A tyrosine on a proline-rich loop is the landmark of this site on a metallo-beta-lactamase domain-containing protein from Rhodococcus. Strands and a short stretch of helix complete the surface offered to a 68-residue minibinder.

Target sequence: MASSSRTCTAITSPTWSTSSGCPAGHRPTRSATLVPHGPVYPSLAYRFDTEDGAVTFSGDTAKSPNVVRLARGSDILVHEVIDVDFYAQTSGPALVEHMIQAHTTAQDVGRVATDADVRQVVLSHIGPGDPRQVTDDQWERGVKSTFAGTVTVGHDLVRIGVGQRR

Starting binder: MDPIRLDLYPDDTPHPELRAALRRLGDPASVELASTSERRLRLRLAAGRVLDIDFSGDPPRVRIARAR

A model of the two together, with the target as the first chain:
């Protein structure tokens, strides 16, 4: 799946965790759950609870009630997203069906975020990743159709204030 | 050491053998992640047991063993 033009240093790597063996100076409570990602197993979402707040990472996943349960009350949900209309136009319907089994639309990201009562969504692992194909405004409108909170589209190195507005 | 706790929900897994194993542990089965790799998930259970799930086949192979 295409990433943004620049990966967020701490967020958008294929390594969704902050890494095994994180520096010993910060030890948040961590939790995880299995998520659906087509034929790929195991696929995990992760939650980090820190003194400054909670961040949940969806990982690569289709829409999942497990992400809702894991993310409940998090300050930030970092969620993957695809645009099925784009791929329907550029690829066959069979590919779109497989993508839906493995990925989440913007509207469904917003539904997950709302059901989990998170404050902010950060979109990561965006397909398509080229903003000339699907713009930031399109991604934001898709998520905001089902979610009232703050939406950030993660293209470049993005600093995210956990537990704070800035 | 930062232990990772997993909540595994039986009704959300498409694998009947895994679903059955999880229901025996609880709904959700709340366990600690022991290790993960491509196609493999090992979970630490109470009383020194390990749930070992191998996704290489379909259905996945599920085994509970005592950790050494």
């Amino acid at each position: 799946m295409a990433s943004s033009s620049r990966t967020c240093t701490a967020i958008t790597s294929p390594t969704w965790s902050t890494s095994s063996g994180c520096p010993a100076g910060h030890r948040p409570t961590r939790s995880a759950t299995l998520v659906p990602h087509g034929p790929v197993y195991p696929s995990l979402a992760y939650r980090f609870d820190t003194e400054d707040g909670a961040v949940t990472f969806s990982g690569d996943t289709a829409k999942s009630p497990n992400v809702v349960r894991l993310a409940r009350g998090s300050d930030i949900l970092v969620h993957e997203v695809i645009d099925v209309d784009f791929y329907a136009q550029t690829s066959g319907p069979a590919l779109v069906e497989h993508m839906i089994q493995a990925h989440t639309t913007a509207q469904d990201v917003g539904r997950v975020a709302t059901d989990a009562d998170v404050r902010q969504v950060v979109l990561s692992h965006i397909g398509p990743g080229d903003p000339r194909q699907v713009t930031d405004d399109q991604w934001e409108r898709g998520v905001k159709s089902t979610f009232a909170g703050t939406v950030t589209v993660g293209h470049d190195l993005v600093r995210i204030g956990v537990g704070q507005r800035r | 050491m930062d232990p990772i706790r997993l909540d595994l929900y039986p009704d959300d897994t498409p694998h009947p053998e895994l679903r059955a194993a999880l229901r025996r542990l609880g709904d959700p089965a709340s366990v600690e992640l022991a290790s993960t790799s491509e196609r493999r998930l090992r979970l630490r259970l109470a009383a020194g047991r390990v749930l070992d799930i191998d996704f290489s086949g379909d259905p996945p192979r599920v085994r509970i063993a005592r950790a050494r």

Every structure and binding effect here comes from computation rather than experiment. Each step alters the parent sequence, meaning the best design so far. Swaps are always in the binder, which starts without a reliably modelled pose.

## Step 1: positions 4, 6 and 37

Q: How do I4Y, L6Y and S37Y affect predicted affinity?

A: It decreases. Two tyrosines enter the N-terminal loop and one the first strand. Neither version docks convincingly, so contacts offer no explanation.

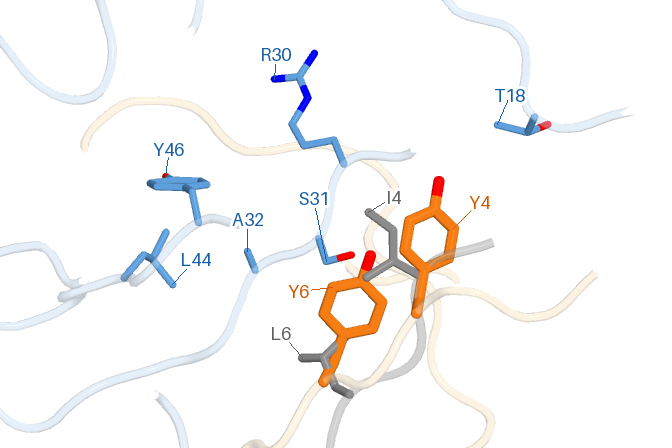
I4Y and L6Y near target R30, A32 and Y46, with old side chains gray, new ones orange and target residues blue. These views use one predicted model apiece and draw its polar contacts as dashes; the text goes by what most predictions agree on, which may be fewer bonds.

## Step 2: position 4

Q: Is I4S a gain, a loss or neutral for predicted binding?

A: A loss. Serine removes hydrophobic bulk from the loop, which may matter, but the pose remains uncertain.

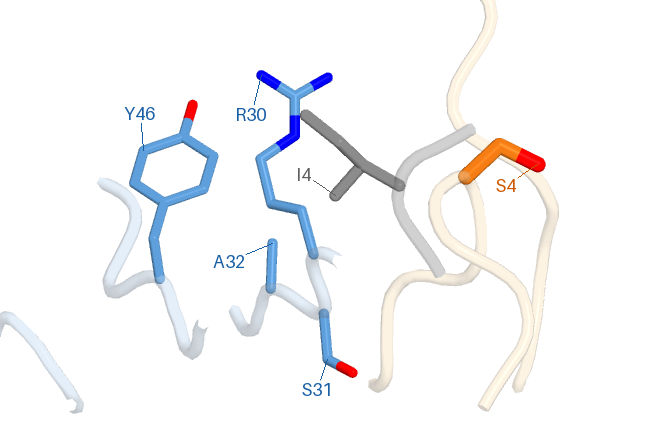
I4S beside target R30, S31, A32 and Y46.

## Step 3: positions 2 and 6

Q: Is D2S with L6T a predicted improvement or a regression?

A: A regression. The loop gives up a charge and a leucine for two small polar residues. With no dependable pose, the cause is unclear.

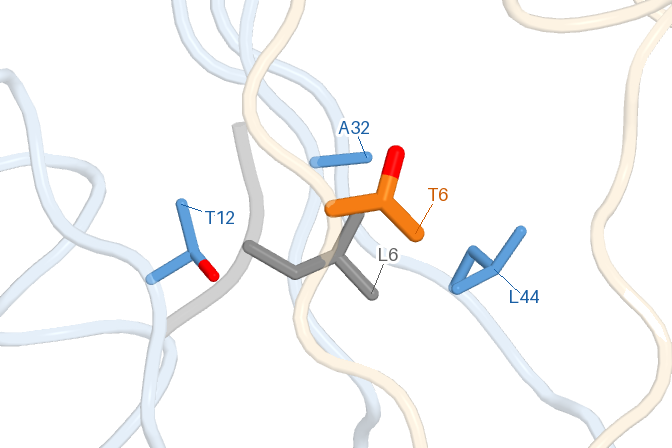
L6T near target T12, A32 and L44.

## Step 4: positions 7 and 30

Q: Is the binder predicted to bind worse after D7E and S30R?

A: No, it binds better in the model, and both loop swaps join the parent sequence. A credible pose appears, with the E7 backbone hydrogen-bonding to target T33. Binder R30 has no steady target contact, and neither swap can be credited alone.

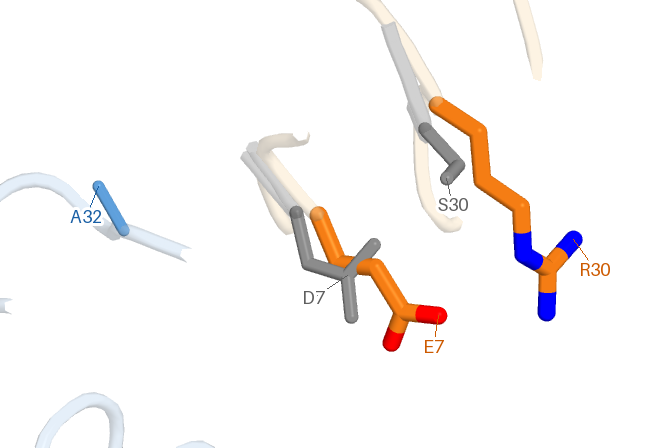
D7E and S30R, with target A32.

## Step 5: positions 6 and 40

Q: What do L6K and R40W do to predicted affinity?

A: It falls sharply, and the pose becomes unreliable. Binder L6 rests against target A32, while R40, in the second strand, grazes target P42. A charge beside alanine or the bulk of tryptophan could be responsible.

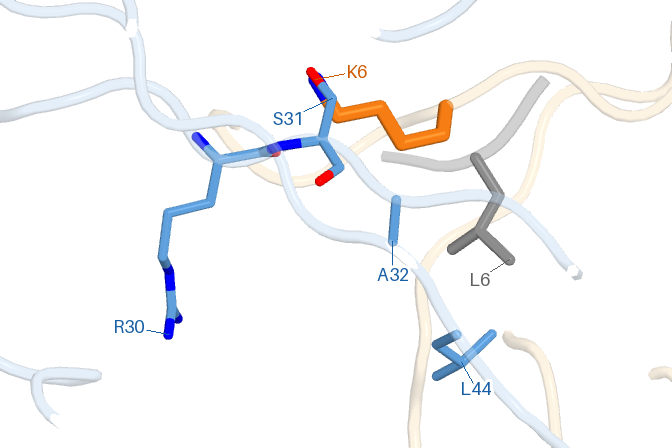
L6K laid onto the parent's pose, near target R30, S31, A32 and L44.

## Step 6: position 1

Q: Does M1P count as gain, loss or neutral in the model?

A: Neutral, so the parent stays. Proline drops methionine's glancing contact with target R30. The salt bridge from binder D2 to target R27 and a backbone bond from binder R39 to target Y41 also go, suggesting these contribute little.

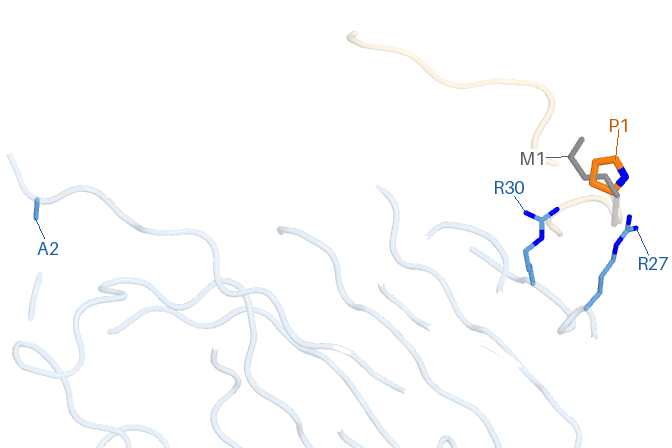
M1P near target A2, R27 and R30.

## Step 7: position 6

Q: Does L6I improve predicted binding or set it back?

A: Neither; it performs on par and is not kept. Isoleucine covers target A32 as leucine does, and binder P14 gains contact with target Y41. Either aliphatic shape seems to serve.

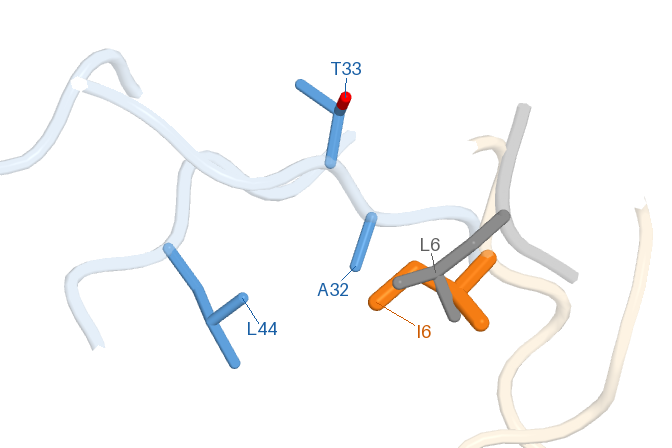
L6I beside target A32, T33 and L44.

## Step 8: positions 2, 10 and 40

Q: Do D2P, P10E and R40F weaken modelled binding?

A: No, they are predicted to strengthen it, and all three carry forward. Position 2 trades its salt bridge to target R27 and backbone bond to target R30 for packing against that R30. E10 makes no steady contact, and F40, like the arginine, only brushes target P42.

Elsewhere, binder Y9 settles against target T33 and N66, and D11 takes over from D12 in pairing with target R69. Binder L8 and L41 leave target L34. The benefit may lie in this reseating of the loop, though no single swap is isolated.

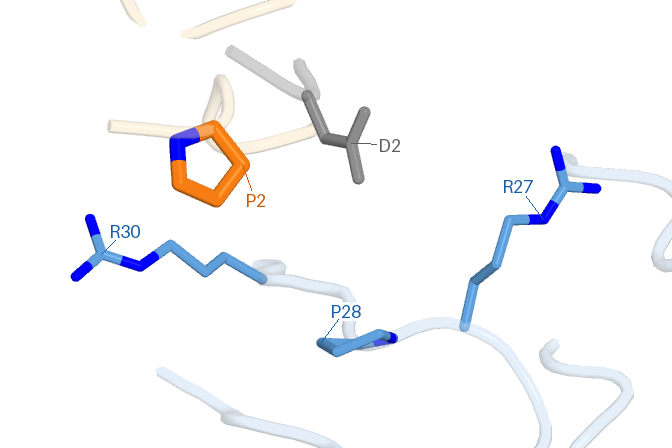
D2P near target R27, P28 and R30.

## Step 9: positions 1 and 4

Q: How does predicted affinity respond to M1Y and I4L?

A: It drops steeply, with no trustworthy pose. In the parent, M1 lies against target R30, and I4 nestles among target R30, S31, A32 and Y46. Leucine's different branching may fit poorly there, but the new tyrosine could also be at fault.

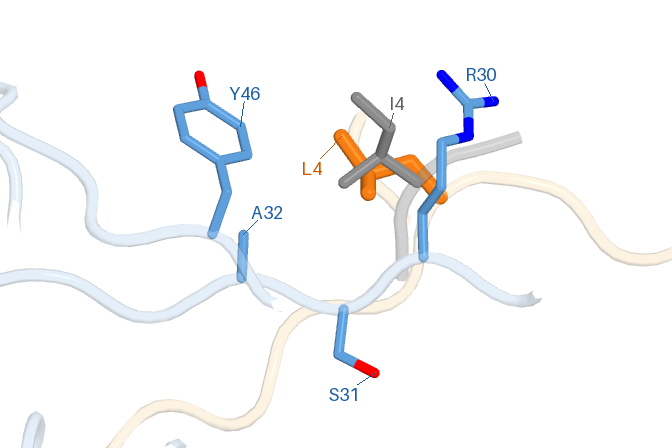
I4L among target R30, S31, A32 and Y46.

## Step 10: positions 7 and 9

Q: Is E7V with Y9H a predicted gain, loss or neutral?

A: A large loss. Valine preserves the backbone bonds to target A32 and T33. Binder Y9 spans target T33, N66 and R69, whereas histidine holds only R69. The smaller ring is the likelier culprit, although other contacts shift too.

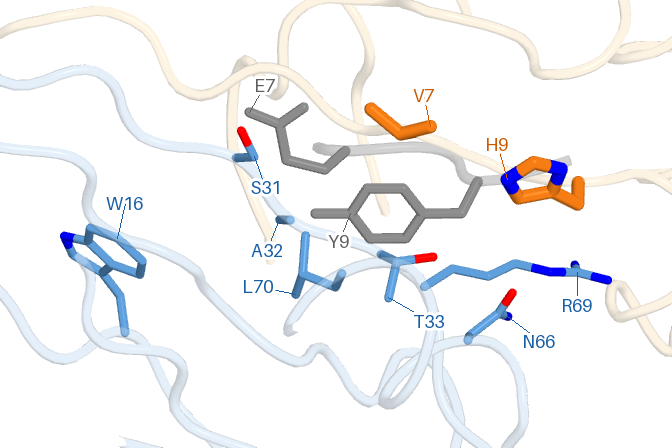
E7V and Y9H near target A32, T33, N66 and R69.

## Step 11: positions 9 and 39

Q: Are Y9M and R39L together an improvement or a regression in the model?

A: A large regression. L39 retains arginine's backbone bond to target Y41, but M9 loses all three of tyrosine's partners, and binder D12 leaves target N66. Together with step 10, this suggests that a broad aromatic ring suits the gap between target strand and helix.

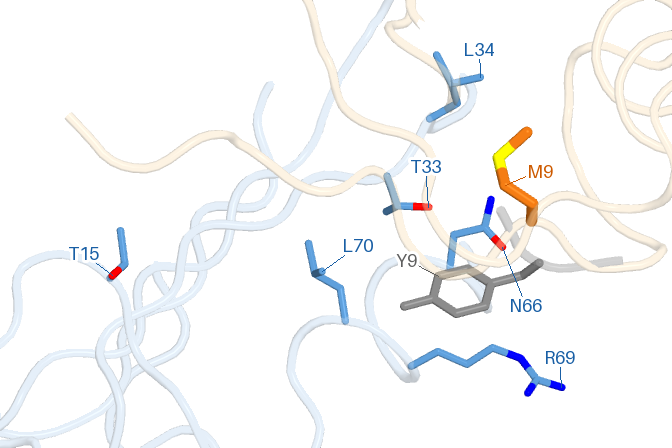
Y9M near target T33, N66 and R69.

## Step 12: position 41

Q: Is the binder expected to bind worse with L41H?

A: Yes, far worse, and its placement becomes uncertain. Binder L41 reaches from the second strand to target P42. A polar imidazole is probably a poor match for that nonpolar ring.

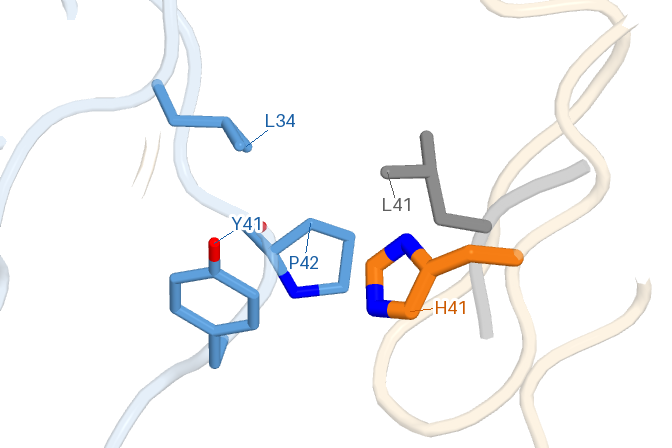
L41H laid onto the parent's pose, near target L34, Y41 and P42.

## Step 13: positions 30 and 55

Q: What effect do R30H and F55M have on predicted affinity?

A: It decreases greatly. Binder position 30 has no steady target contact either way. F55, in a loop, covers target Y41 and P42, while methionine reaches only Y41. Lost aromatic packing is plausible, but the swaps are not separated.

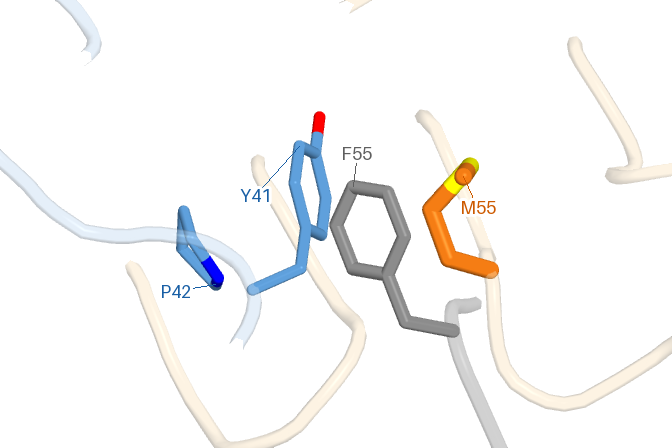
F55M beside target Y41 and P42.

## Step 14: positions 30 and 45

Q: Would the model label R30I with L45I a gain, a loss or neutral?

A: A heavy loss, leaving no reliable pose. Neither binder R30 nor L45, in the second strand, steadily touches the target, so contacts do not explain this. The binder's own fold may be disturbed.

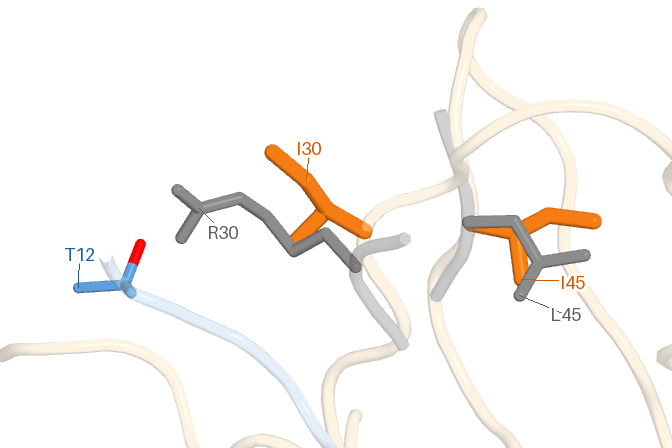
R30I and L45I laid onto the parent's pose, with target T12.

## Step 15: position 14

Q: For predicted binding, is P14I an improvement or a regression?

A: A large improvement, and it enters the parent sequence. Proline packs against target L34 and Y41, yet isoleucine only skims them. The new contacts come from its neighbours: binder D11 hydrogen-bonds to target N66, while T13 meets target L34 and makes a backbone bond to Y41. Binder D12 leaves N66, and R39 loses its bond to Y41. Removing proline's backbone constraint probably lets the loop settle better.

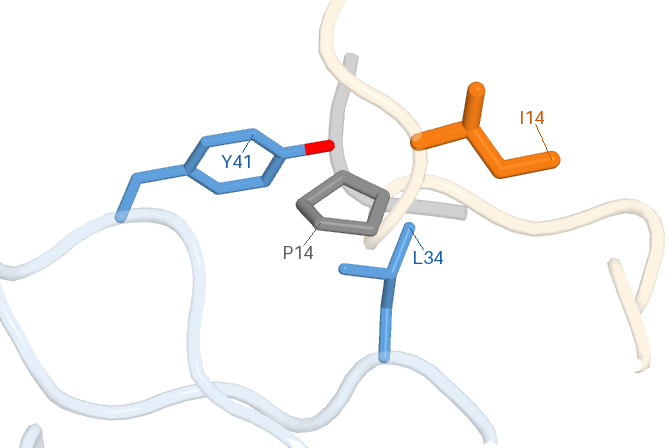
P14I beside target L34 and Y41.

## Step 16: positions 4, 36 and 41

Q: Do I4D, T36I and L41Y make predicted binding worse?

A: Yes, much worse, with no convincing pose. All three alter packing residues: I4 against target R30, S31, A32 and Y46, T36 in the first strand against target L44, and L41 against target P42. Burying aspartate could be costly, but the blame cannot be divided.

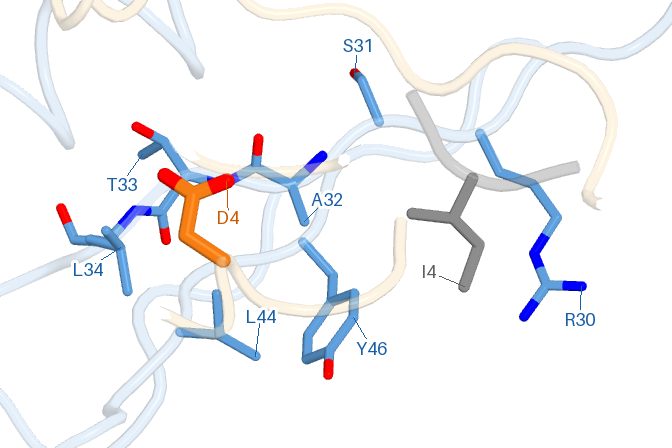
I4D laid onto the parent's pose, near target R30, S31, A32 and Y46.

## Step 17: position 37

Q: How does S37Q change predicted affinity?

A: It decreases markedly. Serine, in the first strand, grazes target P42, and glutamine grazes Y41 as well. Binder R39 regains its backbone bond to Y41, but T13 and H15 lose theirs, and T13 also lets go of target N66. The longer side chain may displace that loop.

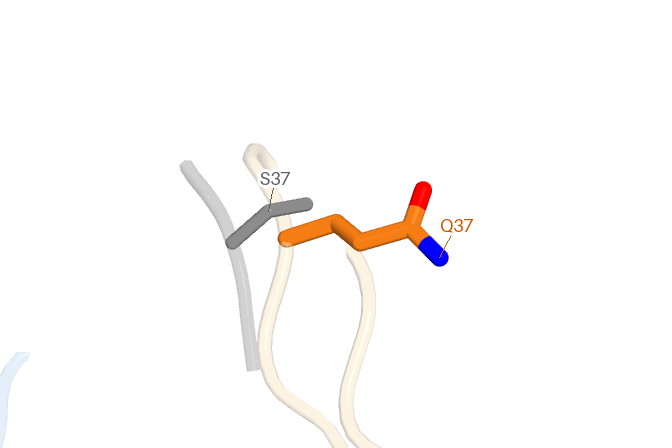
S37Q, with no target residue close enough to be drawn.

## What the predictions favor

The best design comes from step 15 and carries D2P, D7E, P10E, P14I, S30R and R40F. It has a confidently modelled interface and is predicted to bind far better than the start.

Final binder: MPPIRLELYEDDTIHPELRAALRRLGDPARVELASTSERFLRLRLAAGRVLDIDFSGDPPRVRIARAR

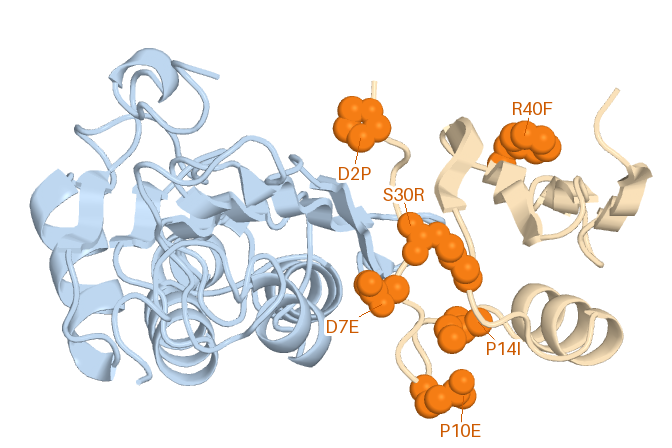
The final complex, with the target pale blue, the binder pale orange and side chains that differ from the start as orange spheres.

The predictions favor an extended binder segment whose R5 and E7 backbones pair with the target strand from R30 to T33. Beside it, they favor isoleucine at binder position 4 and leucine or isoleucine at 6. Binder Y9 bridges to the target helix, where an acidic D11 engages N66 and R69.

Around target Y41, the model prefers isoleucine to proline at binder position 14, with the T13 and H15 backbones supplying hydrogen bonds. Binder L41 and F55 give target P42 nonpolar cover, while L33 and T36 lie against target L44.

The clearest things to avoid are histidine at binder position 41 and glutamine in place of the small serine at 37. Evidence from combined swaps also argues against charges at 4 or 6, smaller or nonaromatic residues at 9, and replacing F55 or the binder's R30.